A glutamate on a helix of ribosome-binding factor A from Thermoprotei stands at the center of this site, with a leucine-rich helical surface to one side and a strand nearby. The binder is a nanobody, and both chains are numbered sequentially, with no antibody scheme. Nothing here has been made or tested; the structures and binding outcomes are all computed.

The target: MEKGILLNKLTRAEEALRKVVVPGYNIDVISSGIVSKLRISNDGRKLAVYLNFSSKEPACLFRRFISDTVWSTIAENIRDTLVNISLFDEVLVLDDSSESLLIQLE

The starting binder: QVQLVESGGGLVQPGRSLRLSCAASGYDIAFYIMAWYRQAPGKQRELVASIFVLGTTNYADSVKGRFTISRDNGKNTVYLQMNSLKPEDTAVYYCNVRGSDYWGQGTQVTVSS

Modelled complex:
């Protein structure tokens, strides 16, 4: 039961993120590979979204075509979208490599 | 104890197909973004494909349209269907939770005429 609730919240988060497009491109943040990890807290109240902002992965991810000035907009759009589905008390957006916050919450 | 065991590799001719399997134990893959990576001799390991919790997929440009990642959460297993194999696909293939630093033995794929 608790496991099923957490999985449902993760699937709802993925559905919402598929609607967040990369500014200037016709691709969402999931399909582009920009979102690299999703982690939900044990109580289901917090969600951490990790972006490959500073990643050096050689797999030629889409991120190298995104200017540094656009990344904060992407992070804000992700946070806003996930807050709006009203499943989480807290949404963090982090850099995958450093685990540093990419945006400050209000 | 967390384990990921890759299998299904082999020596094949160009244009043929292989299906790789990755059996996980010690954790429930349903909660994680699962991925296949590959490493050719003398090169850095690269991401080949990933699959999200709901099943959204992402592919490296070099394999898009030829490879398909899938998962069976009931069997705690991830698959990579590799079609139209090319010599440049020759590598050791690994599955993992995306972003993990732990690596198993992998499975060798060799595409040779």
């Amino acid at each position: 039961m608790e496991k099923g609730i957490l999985l449902n919240k993760l699937t709802r988060a993925e559905e919402a993120l598929r609607k967040v497009v990369v500014p200037g491109y016709n691709i969402d943040v999931i399909s582009s590979g920009i979102v690299s990890k999703l982690r939900i807290s044990n109580d289901g109240r917090k969600l951490a979204v990790y972006l490959n902002f500073s990643s050096k992965e050689p797999a030629c991810l889409f991120r190298r075509f995104i200017s540094d000035t656009v990344w904060s907009t992407i992070a804000e759009n992700i946070r806003d979208t996930l807050v709006n589905i009203s499943l989480f008390d807290e949404v963090l957006v982090l850099d995958d490599s450093s685990e540093s916050l990419l945006i400050q919450l209000e | 104890q967390v384990q990921l065991v890759e299998s299904g590799g082999g020596l094949v001719q160009p244009g043929r197909s292989l299906r790789l399997s990755c059996a996980a134990s010690g954790y429930d893959i349903a909660f994680y973004i699962m991925a296949w990576y590959r490493q050719a001799p003398g090169k850095q390991r690269e991401l080949v494909a990933s699959i999200f919790v709901l099943g959204t997929t992402n592919y490296a440009d070099s394999v898009k349209g030829r490879f398909t990642i899938s998962r069976d959460n009931g069997k705690n297993t991830v698959y990579l269907q590799m079609n139209s194999l090319k010599p440049e696909d020759t590598a050791v293939y690994y599955c993992n939770v995306r972003g993990s630093d732990y690596w198993g033995q992998g499975t060798q794929v060799t595409v040779s005429s």

At the start, binder CDR2 residues V53 to T56 make backbone hydrogen bonds with that glutamate, target E14. CDR1 meets target K3, L6, L7, K37 and R39, while R98 in CDR3 pairs with target E57. Each round modifies the running best and is compared with it.

If F52->T/N58->D is built into this binder, the target is predicted to find it a much looser partner. In CDR2, F52 rests against target E14, I30 and V35, and N58 hydrogen-bonds to the backbone of target S31. The variant has no reliable pose. Lost aromatic surface or added charge could be responsible, and the pair is dropped.

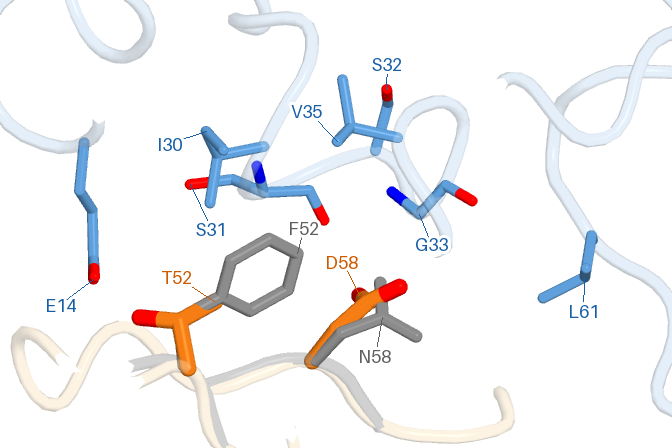
F52->T/N58->D overlaid on the earlier pose near target E14, I30, S31 and V35, with old side chains gray, new ones orange and target residues blue. These views use one predicted model apiece and draw its polar contacts as dashes; only those that persist from model to model count as bonds in the text.

With A30->P, modelled binding is sharply diminished. This CDR1 alanine touches target L7, and with proline the complex cannot be placed confidently. Proline restricts the backbone and removes its amide hydrogen, so it may distort the loop. Alanine stays.

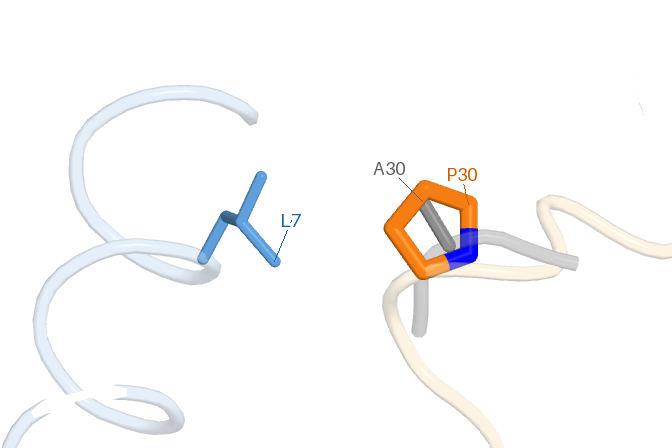
A30->P beside target L7.

The expectation is that V53->Y/T56->R greatly weakens binding. Both positions belong to the CDR2 stretch that bonds to target E14, with V53 also touching target L10 and T56 touching R18 and I30. No dependable pose emerges. Two large side chains may crowd the turn, and arginine may repel target R18. Neither is kept.

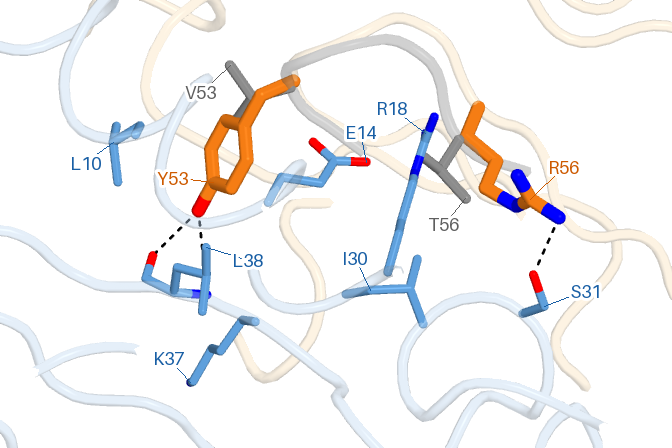
V53->Y/T56->R near target L10, E14, R18 and I30.

For F31->L/R98->K, the predicted outcome is a large gain of affinity. Leucine in CDR1 covers target K3, L6 and L7 just as phenylalanine does. Lysine in CDR3 hydrogen-bonds to target S36, giving up arginine's bond to G33 and salt bridge with E57. Elsewhere, binder I33 reaches target L38 and N58 shifts its bond to the target I30 backbone, while A30 and Y32 lose contacts. These exchanges do not clearly explain the gain or say which substitution earns it. The pair becomes the running best.

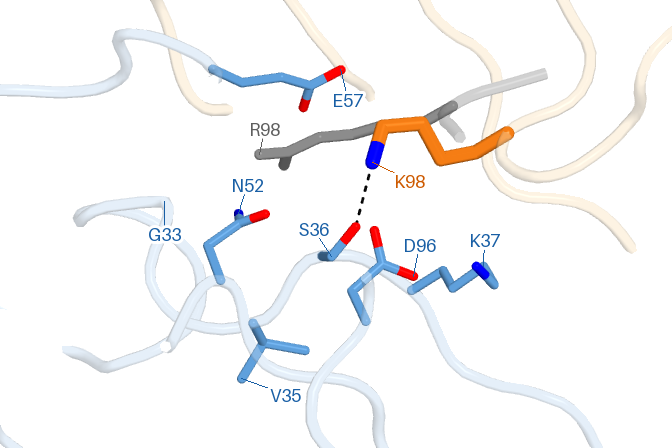
R98->K near target G33, S36, K37 and E57.

Given L31->N/Y59->E, the target should find the binder a far looser partner, and the model offers no trustworthy pose. Asparagine puts a polar amide where L31 meets target L6 and L7, which plausibly suits them poorly. Binder Y59 in CDR2 only grazes target A59, but its new charge could matter too. Both are discarded.

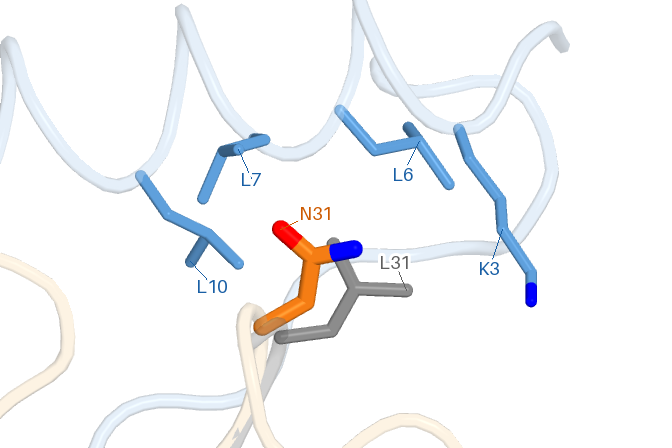
L31->N overlaid on the earlier pose near target K3, L6, L7 and L10.

In mutant F52->L/T56->L, computed binding falls steeply, and the pose is unresolved. F52 spans target E14, I30, V35 and K37 in the running best, and T56 adds a hydrogen bond to E14 beyond its backbone one. Leucine offers neither a flat ring nor a hydroxyl, so either loss might count. The running best stands.

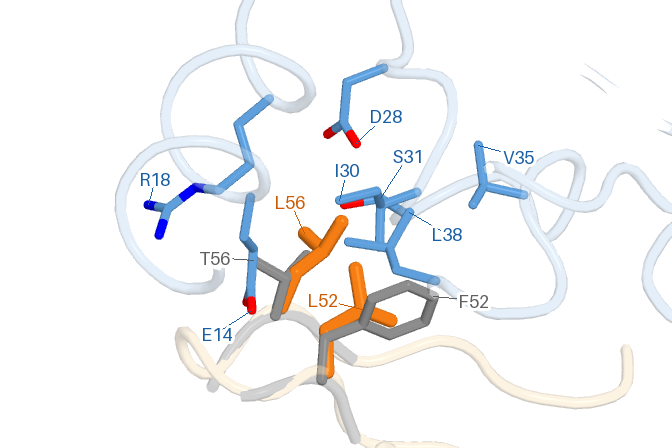
F52->L/T56->L overlaid on the earlier pose near target E14, R18, I30 and V35.

My prediction is that I33->H/G99->L weakens binding considerably. I33 in CDR1 lies against target K37 and L38, and G99 in CDR3 just brushes K37 and R39. The variant finds no convincing placement. Perhaps there is too little room along the strand for a ring or a new side chain. The pair is set aside.

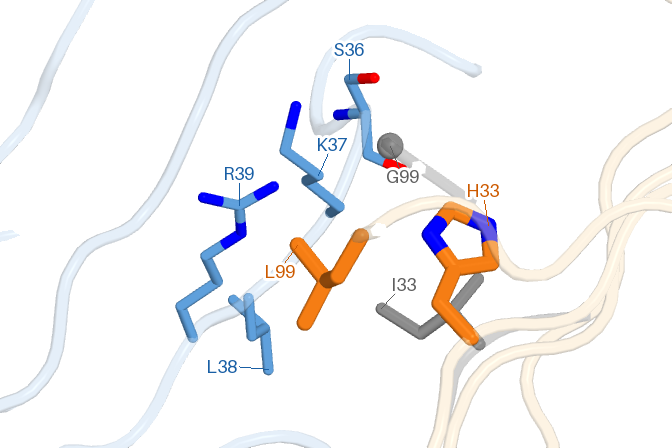
I33->H/G99->L overlaid on the earlier pose along target S36 to R39.

A30->W/L31->M brings a large predicted loss of affinity, with no credible pose. Binder A30 now scarcely reaches target L7, while L31 sits on K3, L6 and L7. Methionine preserves hydrophobic character, which makes the bulky tryptophan a natural suspect, but the two are not separated. Neither goes forward.

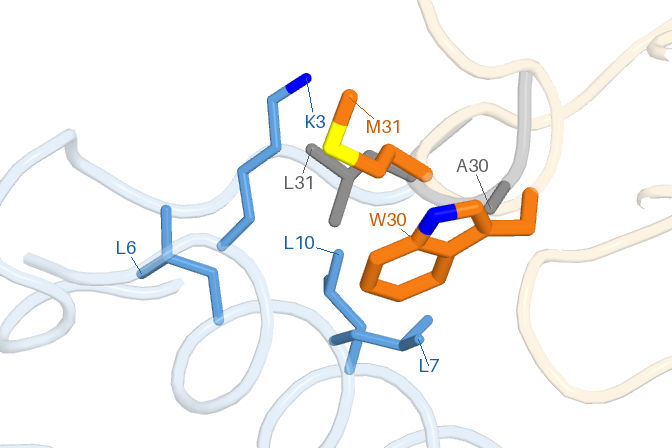
A30->W/L31->M overlaid on the earlier pose near target K3, L6, L7 and L10.

If F52->S is introduced, the target is expected to hold the binder much more loosely. The ring's contacts with target E14, I30, V35 and K37 give way to an uncertain pose. This single substitution isolates the position, and suggests that a small polar group cannot fill the space between helix and strand. Phenylalanine stays.

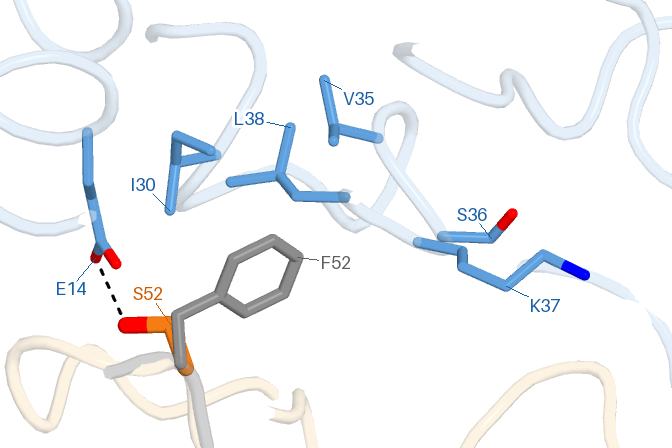
F52->S near target E14, I30, V35 and K37.

With L54->D, predicted binding is greatly diminished. L54 in CDR2 touches target T11, E14 and E15, and the variant cannot be positioned reliably. Aspartate would put a negative charge beside two glutamates, so repulsion is a reasonable inference. It is not retained.

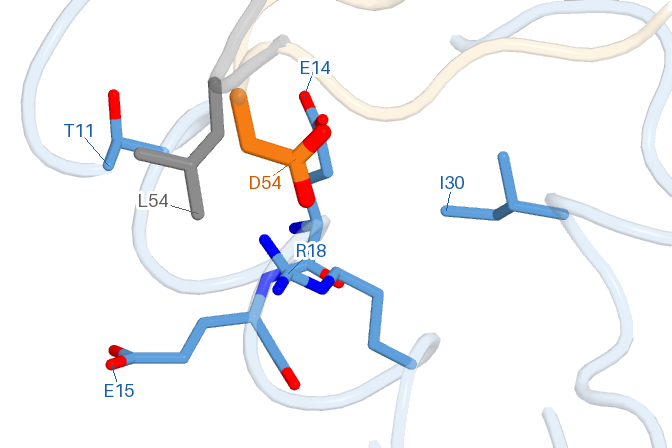
L54->D overlaid on the earlier pose near target T11, E14 and E15.

The model suggests that D28->G/I33->T strengthens binding. In CDR1, glycine gives up the salt bridge to target K3, and threonine keeps contact with K37 but leaves L38. Meanwhile binder L31 reaches target L10, F52 reaches S36, and K98 gains a backbone hydrogen bond with R39. Smaller residues may let the binder settle more closely, though neither can be credited alone. This is the new running best.

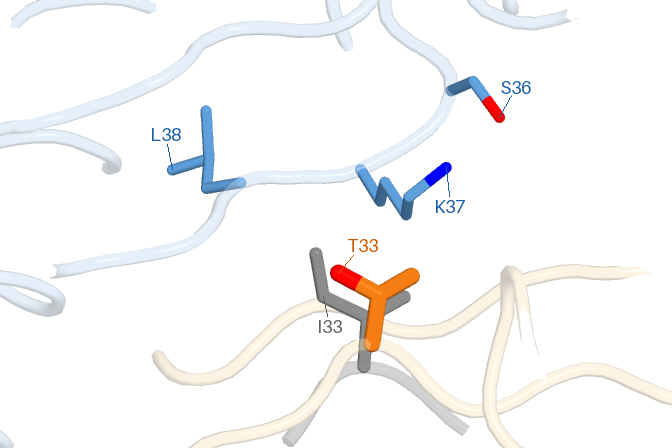
I33->T beside target S36, K37 and L38.

For T33->I/N58->W, the computed result is a large loss of affinity. Isoleucine regains target L38. Tryptophan lies against target G33 and A59 but lacks asparagine's bond to the I30 backbone. Binder F52 also loses target S36 and L38, and framework D61 loses its bond to the target L61 backbone. Isoleucine works in earlier designs, so tryptophan is the likelier cause, without being isolated. Both are dropped.

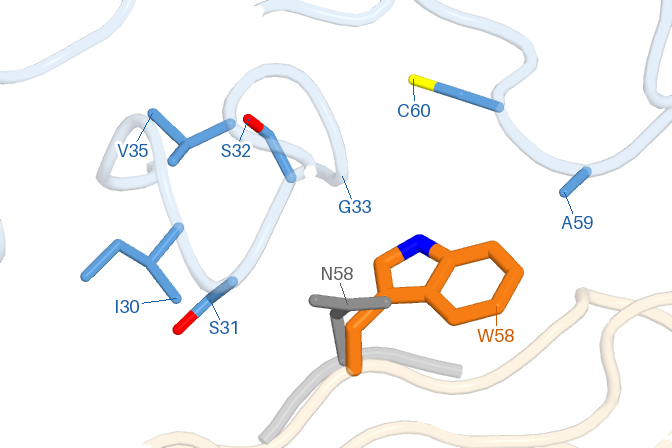
N58->W near target I30, S31, G33 and A59.

If L54->A is made, the target is predicted to find the binder a tighter partner. Alanine keeps the contacts with target T11 and E14 and the backbone bond to E14, losing only E15. Recall that aspartate fares badly here. Together the results suggest that this position prefers a small, uncharged group beside the acidic helix. Alanine joins the running best.

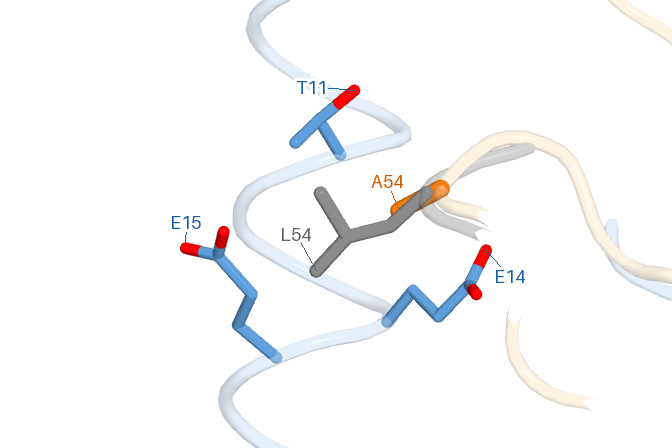
L54->A beside target T11, E14 and E15.

Mutant L31->F/K98->P shows much weaker modelled binding. Phenylalanine touches the same target residues as leucine: K3, L6, L7 and L10. By now K98 bonds to target S36 and R39 and forms a salt bridge with E57. Proline replaces these with a contact to S36 and a backbone bond to K37, and binder framework residues Y37 and L47 lose their hold on target E57 and P58. The visible damage points toward proline, although phenylalanine may contribute. Neither is kept.

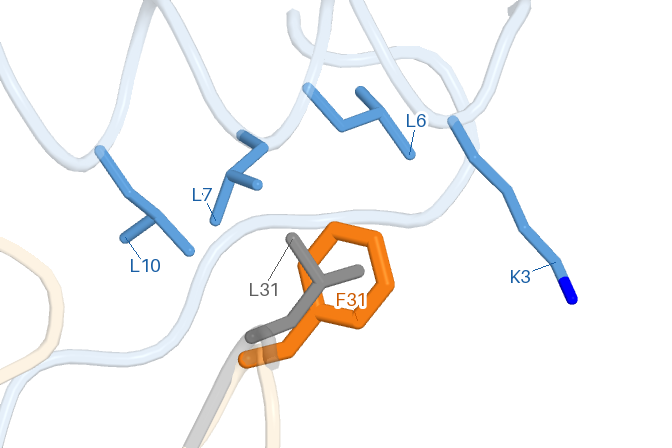
L31->F near target K3, L6, L7 and L10.

I expect A54->Y/K98->E to weaken binding severely, and the computed pose is unreliable. Tyrosine adds bulk where alanine meets target T11 and E14, and glutamate reverses the charge that pairs with target E57. Either could be disruptive, so the running best is unchanged.

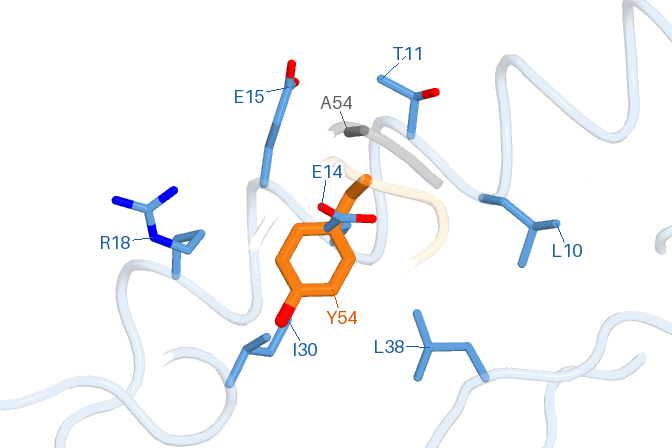
A54->Y overlaid on the earlier pose near target T11, E14 and E15.

For F52->L, the prediction is a large drop in affinity. Phenylalanine reaches target E14, I30, V35, S36, K37 and L38, whereas leucine retains only E14. Binder G55 also loses its backbone bond to E14, and L47 leaves target P58, although D61 gains contact with target L61. Hydrophobicity alone seems insufficient without the ring's breadth. Phenylalanine remains.

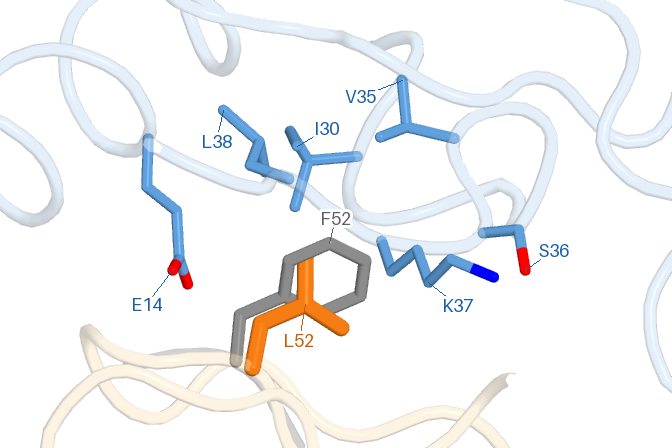
F52->L near target E14, I30 and V35 to L38.

The best design overall carries D28->G/F31->L/I33->T/L54->A/R98->K. It has a confidently modelled interface and is predicted to bind far better than the start.

Its sequence: QVQLVESGGGLVQPGRSLRLSCAASGYGIALYTMAWYRQAPGKQRELVASIFVAGTTNYADSVKGRFTISRDNGKNTVYLQMNSLKPEDTAVYYCNVKGSDYWGQGTQVTVSS

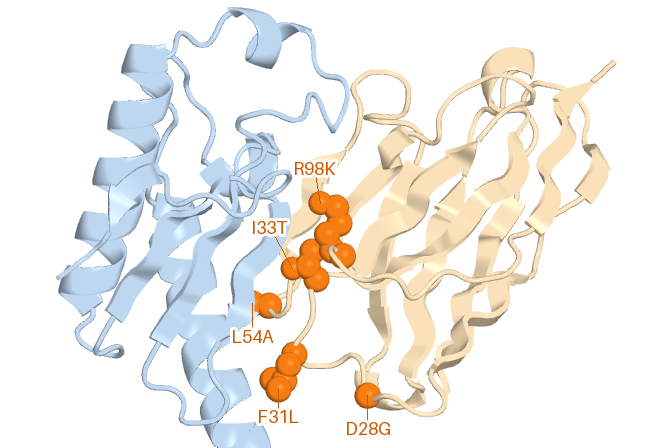
The final complex, with the target pale blue, the binder pale orange and side chains that differ from the start as orange spheres.

The predictions favor a binder that wraps target E14 in backbone hydrogen bonds from positions 53 to 56, with phenylalanine at 52 bridging to the strand and a small, uncharged residue at 54. Those two side-chain preferences rest on single substitutions. With less certainty, the models favor leucine at 31 against the target's leucines, threonine at 33 beside target K37, threonine at 56 bonding to E14 and R18, asparagine at 58 for the I30 backbone, and lysine at 98 for S36 and E57. Binder framework residues Y37, L47 and D61 support these by contacting target E57 to L61. The predictions argue against shrinking 52, an acid at 54 and proline at 30. The paired substitutions also caution against bulky residues at 30 or in the CDR2 turn, tryptophan at 58, and removing the positive charge at 98.